The starting design was a 64-residue minibinder that lay against its target, an enoyl-CoA hydratase/isomerase family protein from Rhabditomorpha, with two strands and two helices.

Target sequence: MLVVRTMASQPDPFIMEALSGSDEASNAKIGLTETRLAIIPGAGGTQRLTRAVGPSMAKELIFTGRMISGEEACRIGLVNHCTKTDAFSKAMEIAREIVPRGPVAVRLAKVAIDAGSGMDLNSGLVVEQQCYAQVIPTKDRLEGLRAFAEKRSPVYKGE

Starting binder sequence: MKRYRFKHTGLVVESDSADFIAAALIYEQLLYNTPLTLEEVEAKMKEAAERLRRGEEVGVRRID

Computed backbone of the complex, before any changes:
Amino acid sequence: MLVVRTMASQPDPFIMEALSGSDEASNAKIGLTETRLAIIPGAGGTQRLTRAVGPSMAKELIFTGRMISGEEACRIGLVNHCTKTDAFSKAMEIAREIVPRGPVAVRLAKVAIDAGSGMDLNSGLVVEQQCYAQVIPTKDRLEGLRAFAEKRSPVYKGE
Amino acid sequence: MKRYRFKHTGLVVESDSADFIAAALIYEQLLYNTPLTLEEVEAKMKEAAERLRRGEEVGVRRID
């Protein structure tokens, strides 16, 4: 008997590379079109879009149901990047910047950001403190300090 | 132009580029799931693009 398990958590932000200038990627359009069908964005779009671009812009996009270009999506904060290169190359560029970082620290920073984003500041800072405390005993923290003192690139192992 | 719904965000994206859709999916995973090696990131993007070309669902659903 095969048991399939799925990831429990969902990606939180509307984060997408918005692209212009490549043959295929320059035509990408982005939106939430449900009101064209007399329904609302039911997969969290009314909440995630609003948090990404603010309520005024979110209403405009949802009420019109229109699709926007990658450049417009980047300008309003719906996506992080608008590039004239292909999306694959841009994603690899960002990956090259993330991968060498301490993976425990990156994971805990993500938890603090995601959990804290729906809280008041003081409560979010408590979450941050709890996440920071989990970094303290890691071997990677000590490696980071050692590599800095030795003026070399650190080698993190996720421990 | 092909139209996709990202299942976990509900975002609708129109693009004829399977490579673009795959890159968008994996870029979200970079901000979500570490650690990955660069080889794993590249392999995941290429596999997602190939599965999309075959008409498979890979975190997006075609809606056109």

The binder's second strand made backbone hydrogen bonds from Val12 and Glu14 to target Gly31 and Lys29. Its first helix covered the target strand around Ile15 and Met16, and its second rested on the target helix bearing Phe88, Met92 and Ala95. All structures and binding effects described here were predicted by computation, not measured at the bench.

The first mutant carried aspartate in place of Glu14, arginine in place of Glu28 and lysine in place of Leu38, and its predicted binding was weaker. On the second helix, Leu38 had nestled among target Met92, Ala95, Arg96 and Val99, a mostly nonpolar patch whose positive charge might also repel lysine. The mutant could not be placed reliably, however, so the cause remained uncertain.

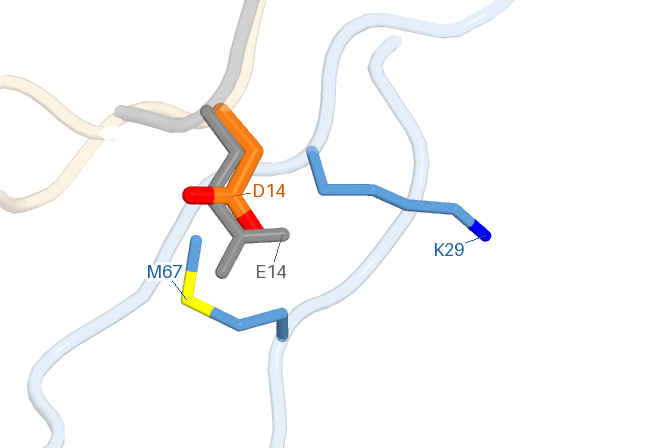
Aspartate in place of Glu14 near target Lys29 and Met67, with the old side chain gray, the new one orange and target residues blue. Dashes in these pictures mark polar contacts in a single prediction; only those that persist from model to model count as bonds in the text.

Glutamate in place of His8 and aspartate in place of Pro35, both in loops, left predicted binding about the same. Glu8 made a backbone hydrogen bond to target Arg48, which histidine had only grazed, while Asp35 found no steady partner. Binder Tyr27 lost its hydrogen bond to target Asn80, perhaps offsetting the gain.

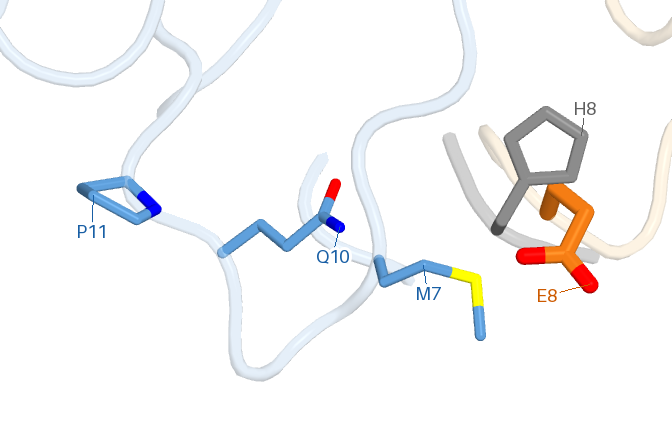
Glutamate in place of His8, with target Met7, Gln10 and Pro11.

With phenylalanine in place of Arg3, glutamate in place of Ser17 and threonine in place of Asn33, predicted binding weakened. Arg3, on the first strand, had sat near the like charge of target Arg36, and the two loop residues had made little contact. Removing that repulsion might have been expected to help, and no dependable pose emerged to explain the loss.

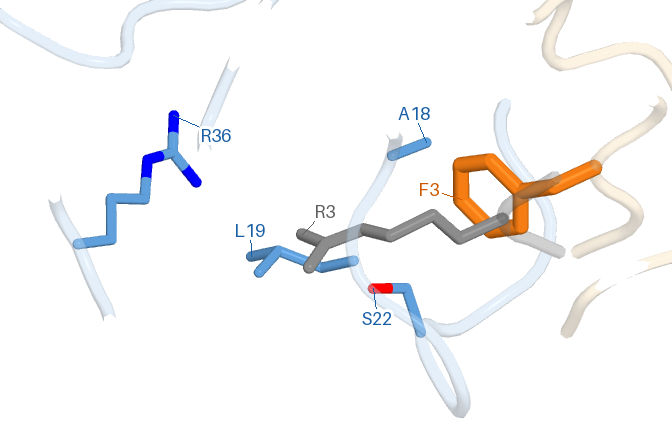
Phenylalanine in place of Arg3, with target Ala18, Leu19, Ser22 and Arg36.

Aspartate in place of Ser17, with leucine in place of both Phe20 and Tyr27, made little difference to predicted binding. Both rings had projected from the first helix, Phe20 toward target Leu19, Ala28 and Ala87, and Tyr27 toward target Ile15, Glu17 and Ile94. Leucine may have supplied similar nonpolar packing, but the mutant's placement was too uncertain to tell.

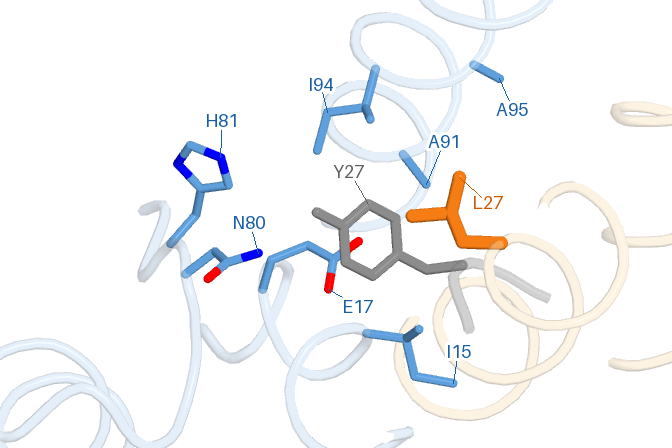
Leucine in place of Tyr27, with target Ile15, Glu17, Asn80 and Ile94.

Phenylalanine in place of Leu36 and methionine in place of Val41 also left predicted binding essentially unchanged. Loop residue 36 stayed at the fringe, and Met41 touched target Met92 and Ala95 just as valine had. Binder Glu42 and Met45 lost contact with target Met92, suggesting that packing was merely redistributed. The starting sequence remained the working design.

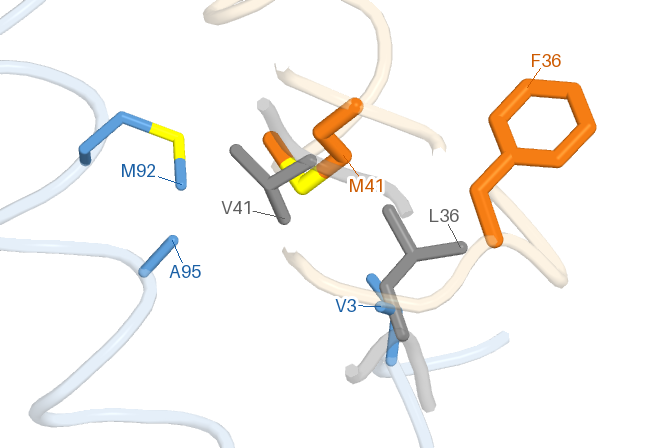
Methionine in place of Val41 and phenylalanine in place of Leu36, with target Val3, Met92 and Ala95.

The next mutant had phenylalanine in place of Leu11 and glutamine in place of Glu28, and predicted binding was stronger. From the second strand, leucine had reached target Ile30, whereas the ring also reached Leu32, Leu49 and Leu78, a hydrophobic cluster suited to a nonpolar side chain. Gln28 removed a charge from the first helix but still only brushed target Ile15. Either mutation could have contributed, and both entered the working design.

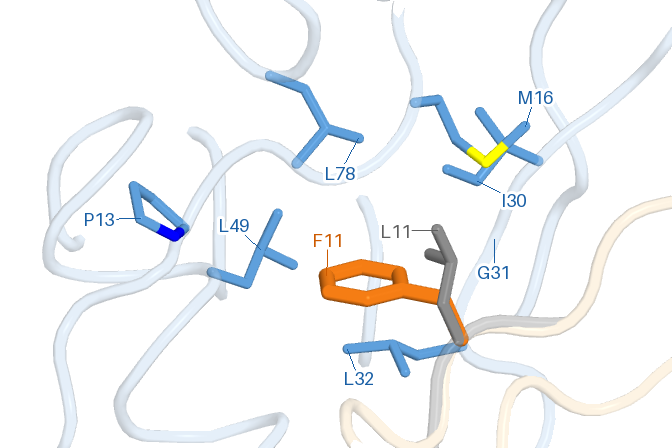
Phenylalanine in place of Leu11, with target Ile30, Leu32, Leu49 and Leu78.

Leucine in place of Ser17, glutamate in place of Pro35 and alanine in place of Lys46 gave weaker predicted binding. In the working design, these residues had touched target Glu24, Pro103 and Phe88, respectively. Alanine lacks the long aliphatic stem that lysine can lay against a ring, and losing proline may have loosened its loop, but without a reliable pose these were only guesses.

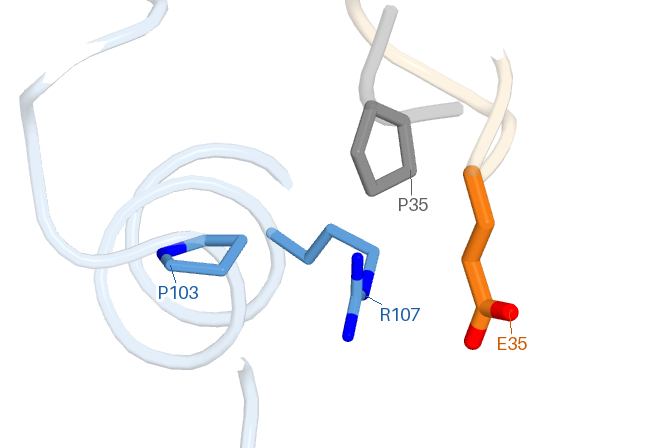
Glutamate in place of Pro35, with target Pro103 and Arg107.

On its own, arginine in place of Tyr32 left predicted binding about where it was. At the end of the first helix, tyrosine had leaned on target Lys110 and made a backbone hydrogen bond to it. Arginine kept the packing, lost the bond and found no acidic partner for its charge. Tyrosine was retained.

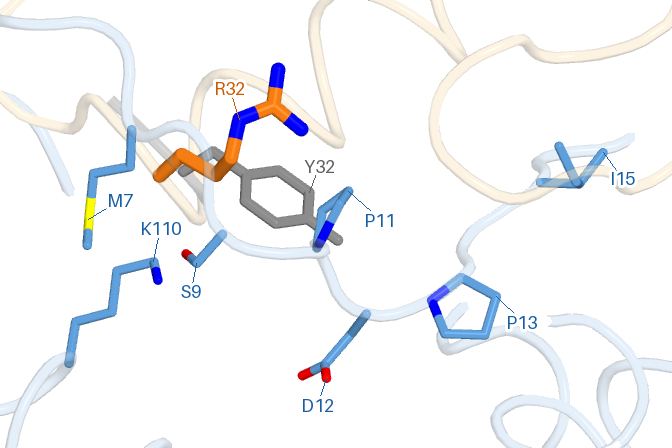
Arginine in place of Tyr32, with target Pro11, Asp12, Pro13 and Lys110.

Valine in place of Phe11 brought no appreciable change in predicted binding. The smaller residue gave up the hydrophobic cluster around target Leu32 and touched target Phe14 instead. Filling that cluster therefore seemed optional, which cautioned against crediting the earlier gain to the ring alone. The working design kept Phe11.

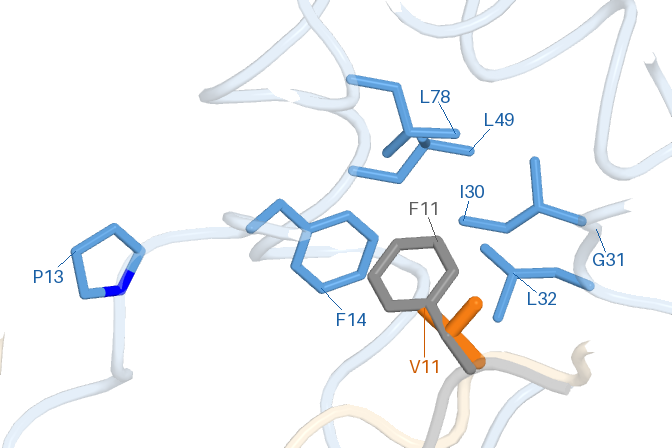
Valine in place of Phe11, with target Phe14, Ile30, Leu32, Leu49 and Leu78.

With glutamate in place of His8, leucine in place of Phe20 and asparagine in place of Ala24, predicted binding became much stronger. On the first helix, Ala24 had simply touched target Met16. Asparagine lay against target Phe14 and Ile15 and hydrogen-bonded to the Ile15 backbone, a good use of an amide beside a strand. Leu20 kept contact with target Ala28 and Ala87, Glu8 stayed peripheral, and binder Phe6 now met target Phe14. The new hydrogen bond was a plausible contributor, though never isolated. All three mutations were carried forward.

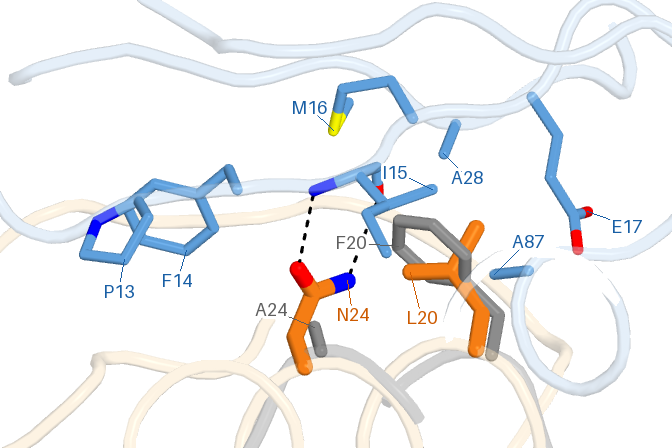
Leucine in place of Phe20 and asparagine in place of Ala24, with target Phe14, Ile15, Met16, Ala28 and Ala87.

Lysine in place of Glu8, tyrosine in place of Leu38 and isoleucine in place of Val41 weakened predicted binding. Lys8 gained a salt bridge to target Asp12, but Tyr38 kept only target Arg96, losing Ala95 and Val99, and Ile41 also lost target Ala95. The bulkier residues probably fitted less well between the helices, outweighing the new ion pair.

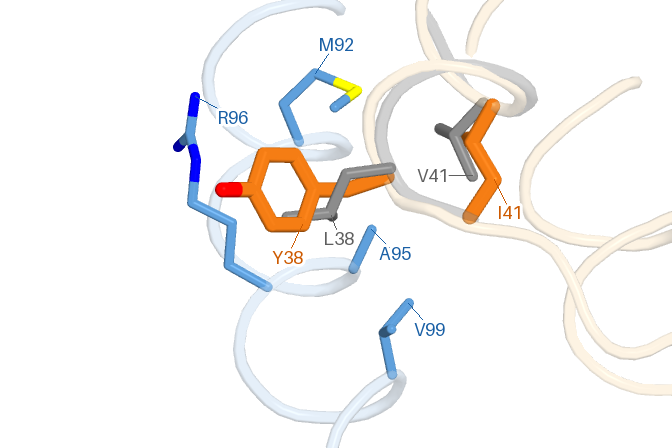
Tyrosine in place of Leu38 and isoleucine in place of Val41, with target Met92, Ala95, Arg96 and Val99.

For histidine in place of Leu20 and glutamine in place of Leu31, predicted binding was much weaker. His20 hydrogen-bonded to the backbone of target Ala18 but left target Glu17 and Ala28, while Gln31 gave up leucine's contact with target Pro13. Polar groups near both ends of the first helix apparently made poor substitutes for nonpolar packing.

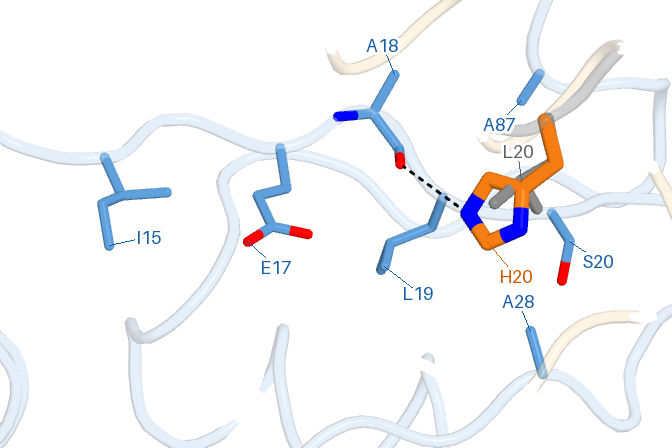
Histidine in place of Leu20, with target Glu17, Ala18, Leu19, Ala28 and Ala87.

Threonine in place of Val12 and aspartate in place of Asn24 made predicted binding far weaker. Both kept their predecessors' contacts, although binder Ser15 and Leu20 slipped off target Ala28, so the contacts hardly explained a loss this large. There may have been a cost to burying a hydroxyl against target Met67, or a charge beside target Phe14 and Ile15.

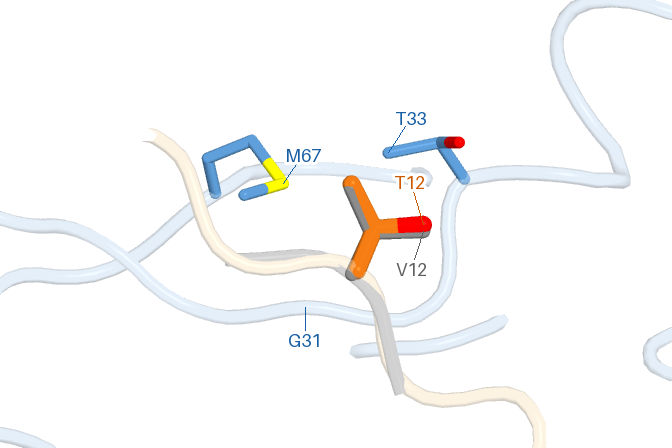
Threonine in place of Val12, with target Gly31, Thr33 and Met67.

A mutant with glutamate in place of Val12 and tryptophan in place of Val13 also showed much weaker predicted binding. Glu12 preserved the strand pairing with target Gly31 and added a hydrogen bond to target Thr33, but brought its charge close to target Glu34. Trp13 added contact with target Met16, while binder Leu20 lost target Ala28. Repulsion, crowding or both could have outweighed the added contacts.

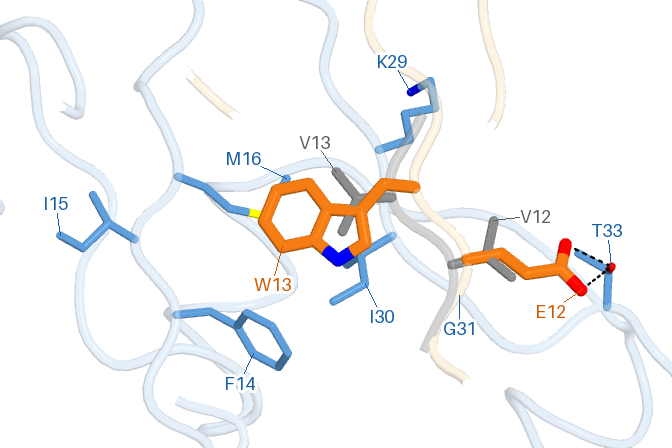
Glutamate in place of Val12 and tryptophan in place of Val13, with target Phe14, Met16, Ile30, Gly31 and Thr33.

Glutamate in place of Ser15, alanine in place of Leu20 and phenylalanine in place of Tyr32 weakened predicted binding greatly. The binder shifted, and its Phe6 and Val13 came away from target Phe14. Loop residue Glu15 hydrogen-bonded to target Ser20, but Ala20 scarcely reached the surface, and Phe32, lacking a hydroxyl, lost the hydrogen bonds that tyrosine had by then been making to target Pro11 and Asp12. Both ends of the first helix may have lost their footing.

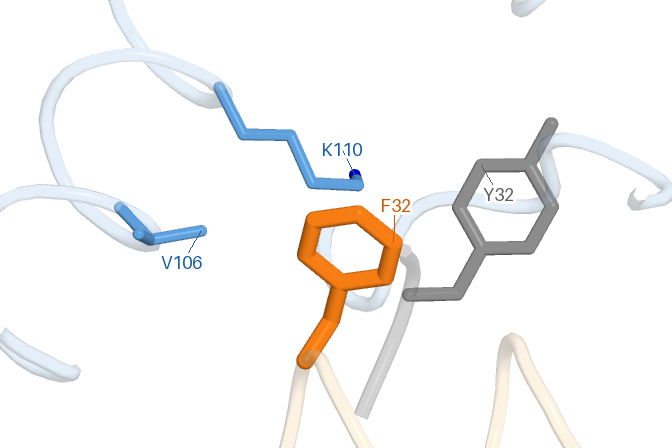
Phenylalanine in place of Tyr32, with target Val106 and Lys110 and the old binder laid onto the new pose.

Arginine in place of Tyr32 was then tried alone in the current working design, and predicted binding was stronger. Arginine exchanged tyrosine's hydrogen bonds and packing for a salt bridge with target Asp12, and binder Asn33 gained contact with target Lys110. The same mutation had been neutral before Glu8, Leu20 and Asn24 arrived, so those changes presumably positioned the helix for the charges to pair. Arg32 joined the working design.

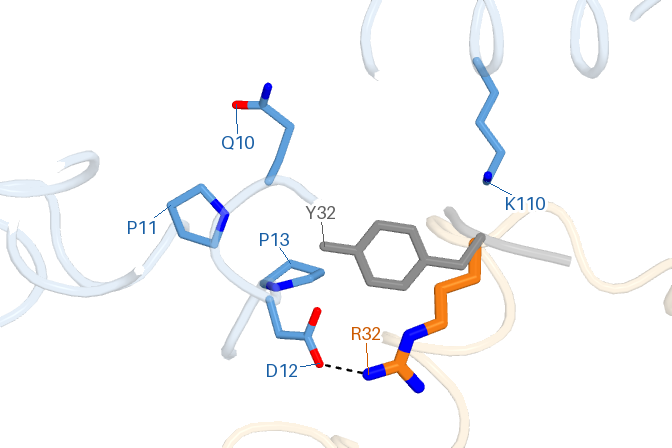
Arginine in place of Tyr32, with target Gln10, Pro11, Asp12, Pro13 and Lys110.

With histidine in place of Ala22, leucine in place of Asn33 and lysine in place of Leu38, predicted binding was far weaker. Ala22, on the first helix, had had no steady partner, while Asn33 had rested against target Arg107 and Lys110, a polar setting for leucine. Lys38 again accompanied a loss and an unreliable pose, consistent with a preference for leucine against target Ala95 and Val99, though it was never tested alone.

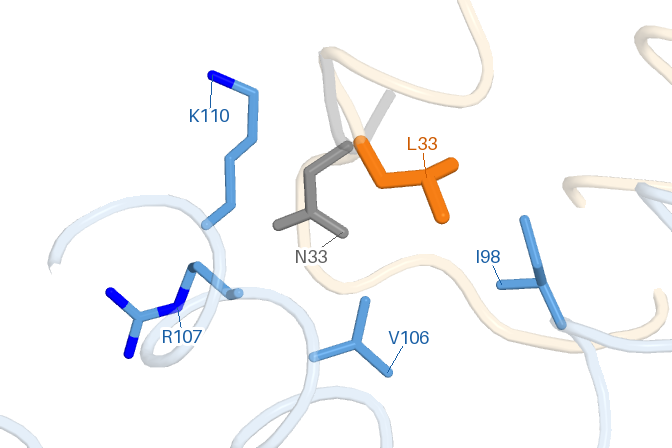
Leucine in place of Asn33, with target Ile98, Val106, Arg107 and Lys110.

Glutamate in place of Leu31 and histidine in place of Arg32 led to weaker predicted binding. Residue 31 moved from target Pro13 to target Lys110, and the shorter, mostly neutral histidine made no salt bridge with target Asp12. Releasing that target loop was the likely cost, and neither mutation was kept.

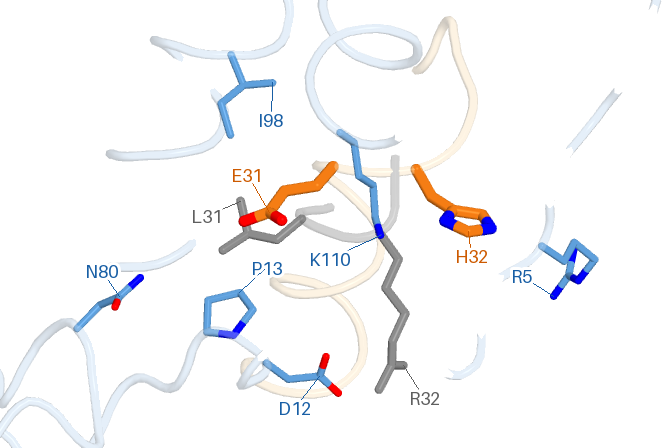
Glutamate in place of Leu31 and histidine in place of Arg32, with target Asp12, Pro13 and Lys110.

The best design thus carried Glu8, Phe11, Leu20, Asn24, Gln28 and Arg32. Its interface was confidently modelled, and its predicted binding was much stronger than that of the starting design.

Final binder sequence: MKRYRFKETGFVVESDSADLIAANLIYQQLLRNTPLTLEEVEAKMKEAAERLRRGEEVGVRRID

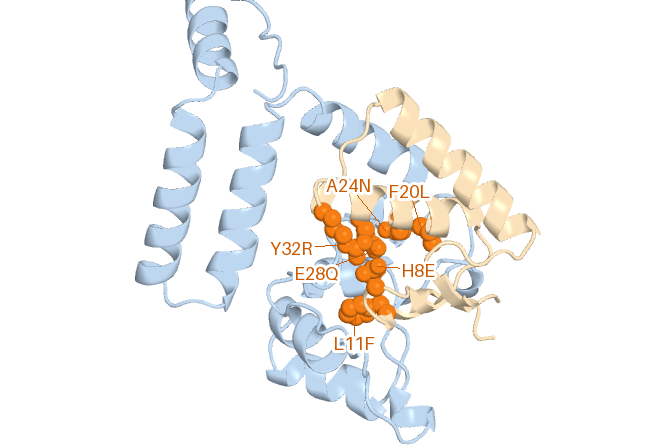
The final complex, with the target pale blue, the binder pale orange and side chains that differ from the start as orange spheres.

Overall, the predictions favored a binder that paired its second strand with target Lys29 and Gly31 and presented nonpolar side chains along it. Valine suited binder positions 12 and 13, while position 11 accepted phenylalanine or valine. On the first helix they favored leucine at 20 and 31, neutral asparagine at 24 bonding to the backbone of target Ile15 and, in that setting, arginine at 32 facing target Asp12. On the second helix, Leu38, Val41 and Met45 supplied nonpolar packing along the target helix from Phe88 to Val99.

The predictions argued against polar or acidic residues at binder position 12, tryptophan at 13, alanine or histidine at 20, aspartate at 24, polar residues at 31, histidine or phenylalanine at 32, and lysine or tyrosine at 38, although each of these came with other mutations. An added hydrogen bond or salt bridge did not rescue predicted binding in mutants that also gave up nonpolar packing or brought like charges together.